# Designing a minibinder for an HPr family protein

The target is an HPr family phosphocarrier protein from Robinsoniella.

Target sequence: MMMITMYIQLKSIDAIKEFVDVVSEIDGETELISGRYMIDAKSVIDIYSINLSGPVQLNIRMDHEYNLDRLRKFQVYPDDE

Starting minibinder: PSAAVKGIKELLKAVKKENEHHKRIFENTVKKSPPGEYKETLKTLLKLFIIQYPGKGKKIVEEIKRLINQ

A model of the two together, with the target as the first chain:
Amino acid sequence: MMMITMYIQLKSIDAIKEFVDVVSEIDGETELISGRYMIDAKSVIDIYSINLSGPVQLNIRMDHEYNLDRLRKFQVYPDDE
Amino acid sequence: PSAAVKGIKELLKAVKKENEHHKRIFENTVKKSPPGEYKETLKTLLKLFIIQYPGKGKKIVEEIKRLINQ
Repeated sequence: MMMITMYIQLKSIDAIKEFVDVVSEIDGETELISGRYMIDAKSVIDIYSINLSGPVQLNIRMDHEYNLDRLRKFQVYPDDE
Repeated sequence: PSAAVKGIKELLKAVKKENEHHKRIFENTVKKSPPGEYKETLKTLLKLFIIQYPGKGKKIVEEIKRLINQ
């Protein structure tokens, strides 16, 4: 079992849809964290409901390696951790 | 009632049939929207519904698209 954590930025409904298409191909638990809220990263409507004005944390728990290159377009690196 | 208001009511009915939690998300979005922006809000929510529930509520979705284009 592998745990991957990254920060992502989603600025439009089209970006949310594309992100969900990518994440939905992962056979595993996927969660977005914004403040104290944790939601299913595979649900467009749930993602729409959270504050997306800044980066949100993506947690992925998977049983084997997946090619995560398609997530790089959403990925950001907050400098002020 | 305006076409946007009628469309929002129909969309809330469709999403309630699929998921009560998602209906509440839509209701909160409408509540935050000024009435003059209801048409744009309806377009946004319809897009989210189609993405989340592909093939669901086909008759209602087509009716709402028609109302938007009046």

All structures and binding outcomes here come from computation, and none has been measured.

## Step 1: Y53L

Q: What happens when Y53, in a loop of the binder, becomes leucine?

A: Predicted affinity decreases sharply. In the starting design, Y53 only grazes the target's I45, and the leucine variant cannot be placed on the target with confidence. So light a contact does not explain so large a loss. The tyrosine may instead help the binder hold its shape, which a smaller side chain with no ring or hydroxyl could fail to do. The starting sequence remains the working design.

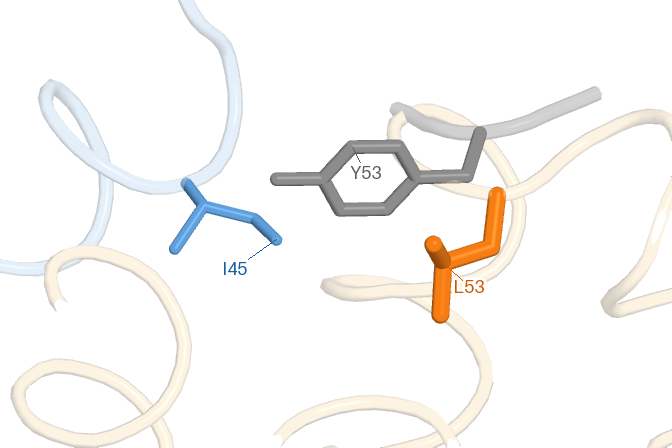
Y53L overlaid on the earlier pose near target I45, with the old side chain in gray, the new one in orange and the target in blue. Here and below, any dashes link polar atoms that lie close in one sampled model; the text follows the consensus of the predictions, so the two can differ.

## Step 2: I51W

Q: How does the binder respond to tryptophan in place of I51, on its third helix?

A: The mutation is predicted to be strongly deleterious. I51 rests against the target's K17 and V44, a setting that suits a nonpolar side chain, since even lysine has a hydrocarbon stem. With tryptophan, no reliable complex emerges. One possibility is that the binder, with its present sequence, does not settle into a position that accommodates the broad indole ring. The working design keeps I51.

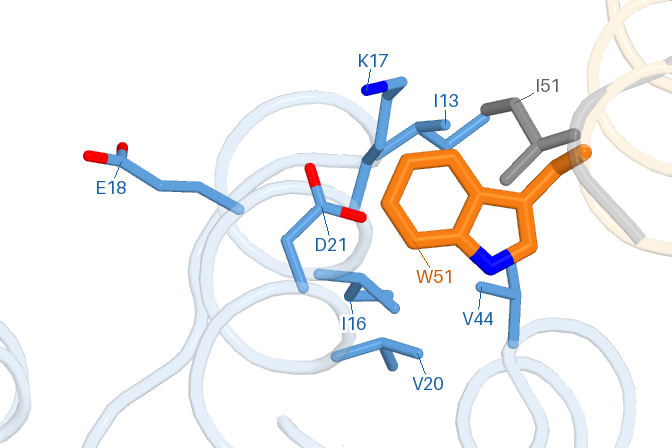
I51W superimposed on the earlier pose, with target residues including I13, K17 and V44.

## Step 3: I51Y

Q: And if the same binder position takes tyrosine?

A: This variant is also predicted to bind much worse. The isoleucine's contacts with target K17 and V44 give way to an uncertain binding arrangement. Tyrosine is smaller than tryptophan, but it still replaces a compact, branched group with a long, rigid one. Together, the two results suggest that the starting design has trouble fitting an aromatic ring here. The mutation is dropped.

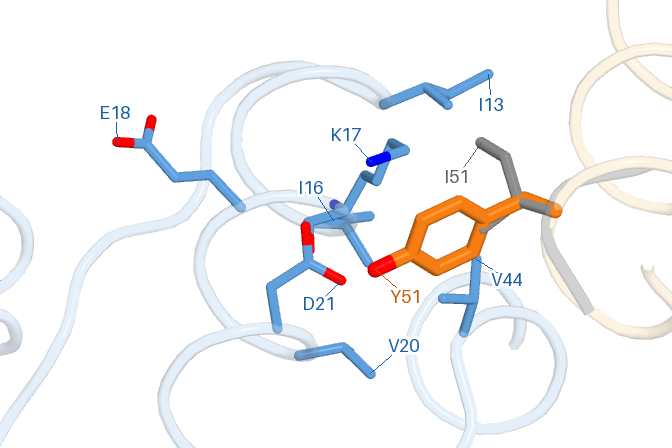
I51Y set onto the earlier pose, among target residues including I13, K17, D21 and V44.

## Step 4: F26P

Q: What does proline do at F26, in the binder's second helix?

A: It is heavily disfavored by the calculation. F26 lies against the target's I45, pairing an aromatic face with an aliphatic side chain, and the proline variant has no dependable pose. Proline removes the aromatic ring and also lacks the backbone NH needed for regular helical hydrogen bonding. Either could account for the loss, and this step cannot separate them. F26 stays.

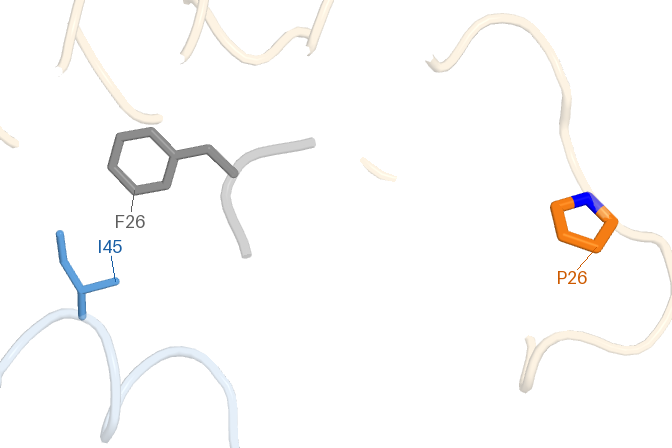
F26P overlaid on the earlier pose beside target I45.

## Step 5: F26Q

Q: How does glutamine fare at binder position 26?

A: F26Q is predicted to diminish binding greatly. Again the model finds no convincing complex to replace the one in which F26 meets target I45. Glutamine is comfortable in helices, so backbone disruption is a less likely explanation this time. More probably, its polar amide is a poor substitute for a hydrophobic ring next to isoleucine. The working design is unchanged.

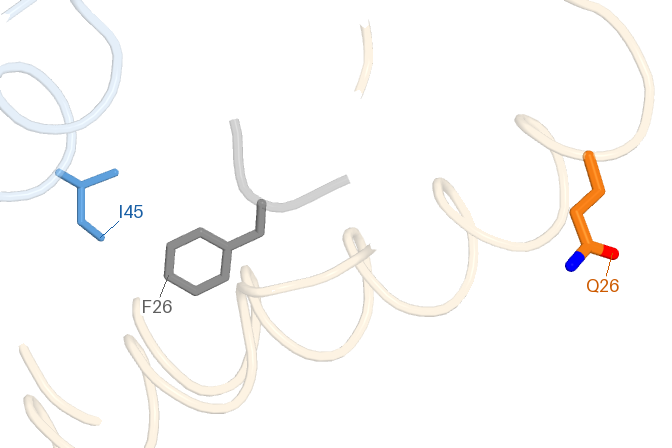
F26Q superimposed on the earlier pose next to target I45.

## Step 6: H21F

Q: What follows from exchanging H21, on the binder's second helix, for phenylalanine?

A: Predicted affinity falls steeply. H21 forms a hydrogen bond with the target's D46, whereas the phenylalanine variant yields no trustworthy binding geometry. Both side chains are flat rings, but only histidine has nitrogens that can donate a hydrogen bond. A wholly nonpolar ring is probably an unwelcome neighbor for the charged carboxylate, which needs water or polar partners. H21 is retained.

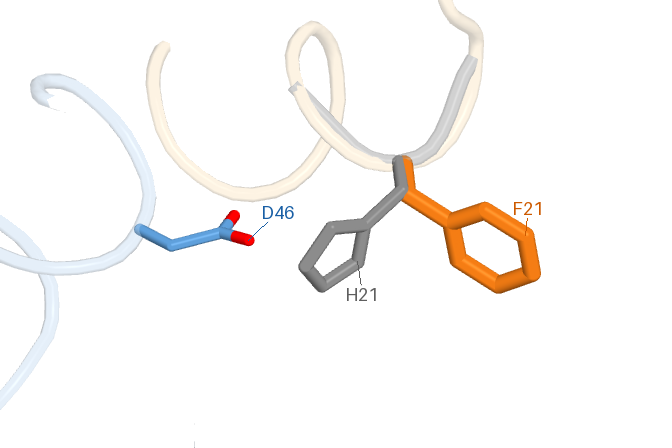
H21F placed on the earlier pose near target D46.

## Step 7: Y53F

Q: What is the effect of phenylalanine at the binder's loop position 53?

A: The binder is predicted to bind far worse. The ring that brushes target I45 is preserved and only the hydroxyl is removed, yet the pose becomes uncertain. Leucine and phenylalanine both lack that hydroxyl, so it may have a role in organizing the binder. The target contacts themselves offer no explanation. Y53 stays in the working design.

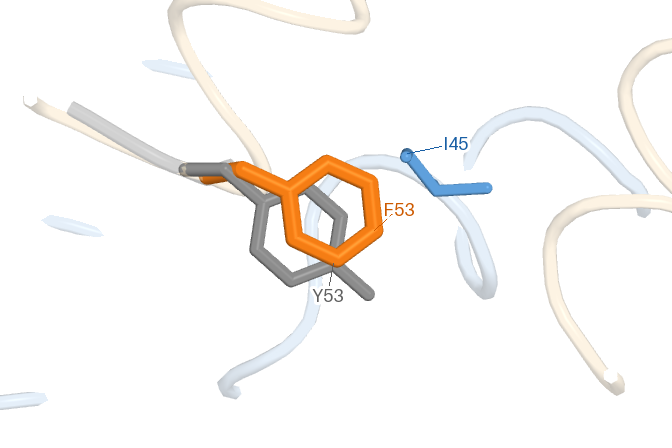
Y53F overlaid on the earlier pose beside target I45.

## Step 8: A3S

Q: What comes of replacing A3 with serine in the binder's first helix?

A: The mutation is predicted to be neutral. Neither alanine nor serine makes a lasting contact with the target, so the added hydroxyl has no partner there. Elsewhere, binder H22 gains a hydrogen bond to target S43, and binder Q52 packs against that same serine. These shifts bring no clear overall advantage, and A3S is not carried forward.

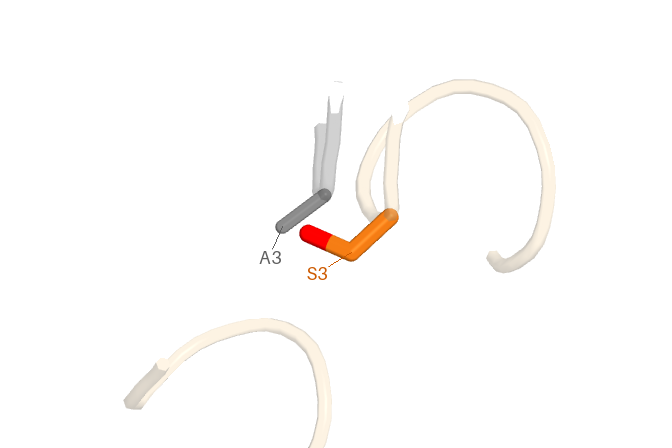
A3S in close-up, with no target residue near enough to be drawn.

## Step 9: I25Y

Q: How does tyrosine perform in place of I25, on the binder's second helix?

A: The calculation disfavors it by a wide margin. I25 nestles against the target's I45 and S49, while the tyrosine variant cannot be confidently positioned. Isoleucine offers a compact, nonpolar surface close to the helix backbone. A longer, flat side chain with a polar tip probably cannot reproduce that fit. The working design keeps I25.

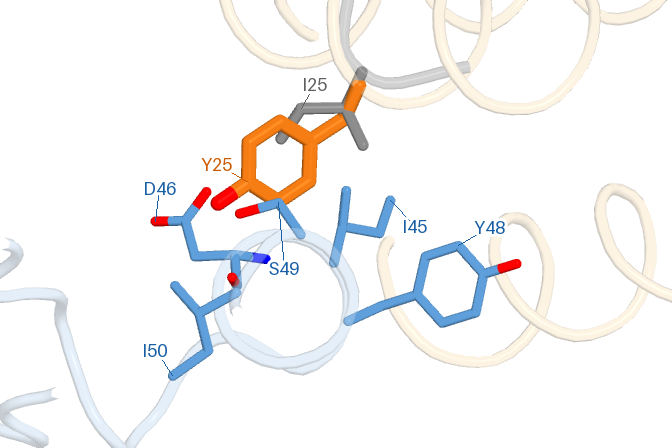
I25Y set onto the earlier pose, with target I45, D46, Y48, S49 and I50.

## Step 10: T29I

Q: What happens when T29, also on the binder's second helix, becomes isoleucine?

A: Predicted affinity increases. Both the old and the new side chain lie against the target's Y48. Isoleucine keeps threonine's branched shape but replaces its hydroxyl with a larger hydrocarbon group, which plausibly covers the aromatic ring better and avoids burying a polar atom. Binder T44 loses its contact with target I13, but the balance is still favorable. T29I enters the working design.

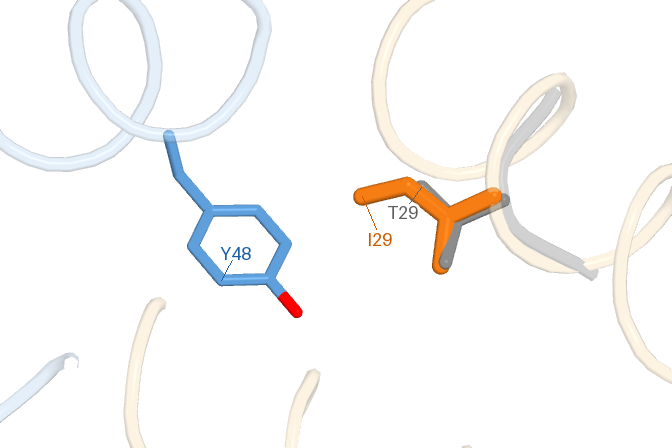
T29I in close-up with target Y48.

## Step 11: F26Y

Q: With I29 in place, how does the binder respond to tyrosine at position 26?

A: The change is predicted to be highly deleterious. F26 still meets target I45 in the working design, but adding a hydroxyl to its ring leaves the complex poorly defined. The extra group may be crowded, or buried without a hydrogen-bonding partner. Taken with proline and glutamine, this suggests that the position needs a ring of phenylalanine's size with no polar group. F26 is kept.

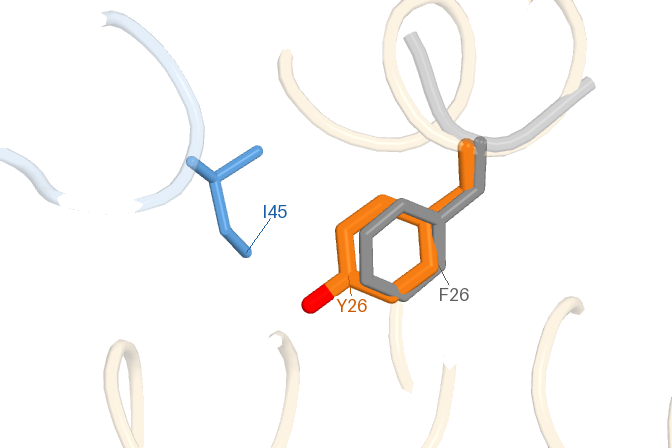
F26Y superimposed on the earlier pose next to target I45.

## Step 12: K23Y

Q: What does tyrosine do in place of K23, in the binder's second helix?

A: K23Y is predicted to diminish binding severely. K23 has no persistent contact with the target, yet the variant lacks a credible binding pose, so lost contacts cannot explain the result. Trading a flexible, charged side chain for a bulky aromatic one might disturb the binder's own structure. The working design is left as it is.

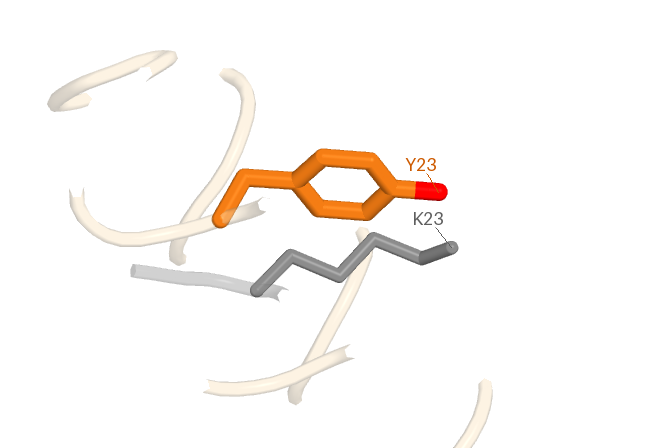
K23Y in close-up, with no target residue within drawing range.

## Step 13: L48E

Q: What is the result of turning L48, on the binder's third helix, into glutamate?

A: The variant is predicted to bind much worse. Binder L48 fits against the target's I13 and Y48, and with glutamate no reliable arrangement is found. Those neighbors present a largely hydrophobic surface. A carboxylate placed there would have to shed water without a positive charge to compensate, which is the likely cause of the loss. L48 remains.

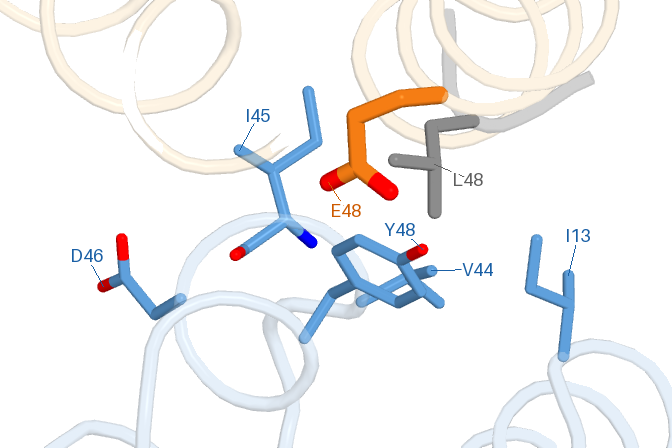
L48E overlaid on the earlier pose, with target I13, V44, I45, D46 and Y48.

## Step 14: T44S

Q: How does serine compare with T44 on the binder's third helix?

A: Predicted affinity decreases markedly. T44 sits against the target's Y48, whereas serine makes only glancing contact with Y48 and I13. Serine retains the hydroxyl but lacks threonine's methyl group, so that small piece of nonpolar surface appears to matter. The variant gains a hydrogen bond between binder H21 and target D46 relative to the working design, but this does not make up the difference. T44 is retained.

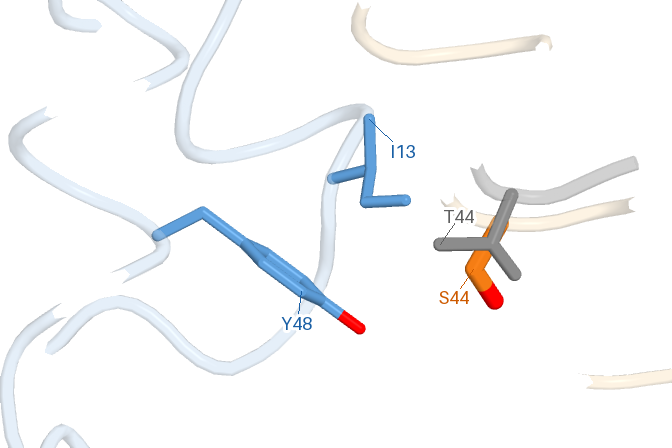
T44S in close-up with target I13 and Y48.

## Step 15: I25N

Q: What happens with asparagine at binder position 25?

A: It is strongly disfavored by the calculation. I25 covers target I45 and S49, and the asparagine variant has no well-defined pose. Asparagine is fairly compact, but it is polar and less suited to a helix. Since tyrosine also fares badly, the site seems to need both the shape and the nonpolar character of isoleucine. The mutation is set aside.

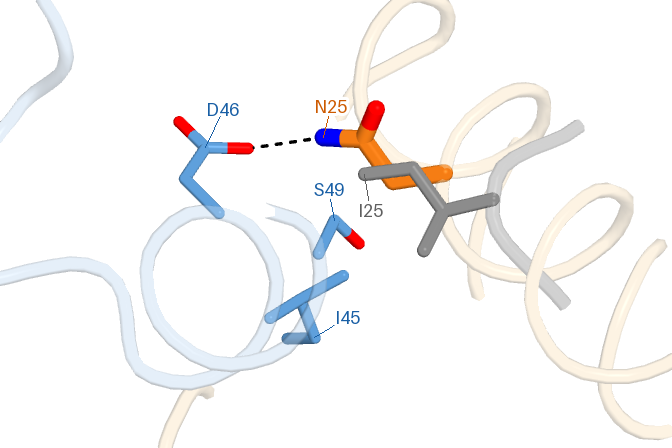
I25N in close-up with target I45, D46 and S49.

## Step 16: I51W

Q: What does tryptophan at binder position 51 do in the working design that carries T29I?

A: Here it is predicted to boost binding. I51 touches target K17 and V44, while W51 lies against I13 and K17, where its broad ring can cover both an aliphatic side chain and the lysine's stem. Binder Q52 gains packing against target S43 and V44. Binder K47, meanwhile, loses its contact with target I13 and its salt bridge to D14.

The same mutation is strongly disfavored in step 2, and the two backgrounds differ only by T29I. Perhaps I29 steadies the binder in a position that accommodates the ring, although the contacts do not establish how. I51W is carried forward.

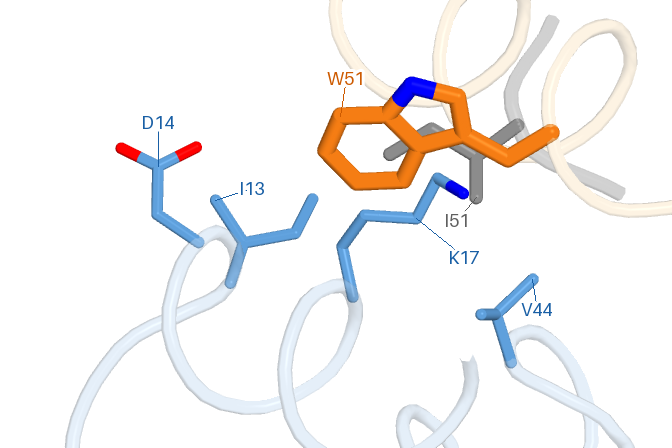
I51W in close-up with target I13, D14, K17 and V44.

## The resulting design

The best design overall is T29I+I51W. It is predicted to bind far better than the starting sequence, and its interface is modelled with confidence.

Final minibinder: PSAAVKGIKELLKAVKKENEHHKRIFENIVKKSPPGEYKETLKTLLKLFIWQYPGKGKKIVEEIKRLINQ

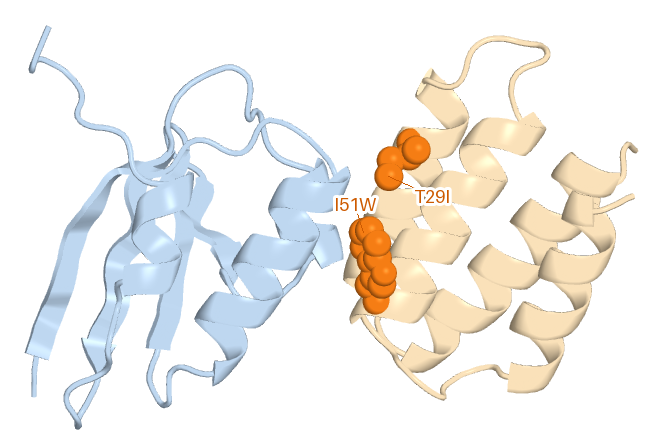
The whole final complex, with the target in pale blue, the binder in pale orange and the side chains that differ from the start as orange spheres.

## What this target wants from a binder

The predictions favor hydrophobic coverage of target I13, I45 and Y48 by the binder's second and third helices. On the second helix, that means a compact, branched I25 against target I45 and S49, an unmodified F26 ring against I45, and the nonpolar I29 against Y48. On the third, it means T44 with its methyl group against target Y48, and L48 across I13 and Y48. W51 covers target I13 and K17, but is favored only with I29 present.

Polar side chains complete the modelled interface. Binder H22 hydrogen bonds to target S43 and D46, and Q52 to S43 and the backbone of V44 and I45, though neither is tested by mutation. The salt bridge to target D14 appears dispensable once W51 is in place.

The calculations argue against polar or charged replacements at binder positions 25, 26 and 48, proline at 26, serine at 44 and phenylalanine at 21, near target D46. They also favor keeping binder K23 and Y53, even though these have little or no contact with the target.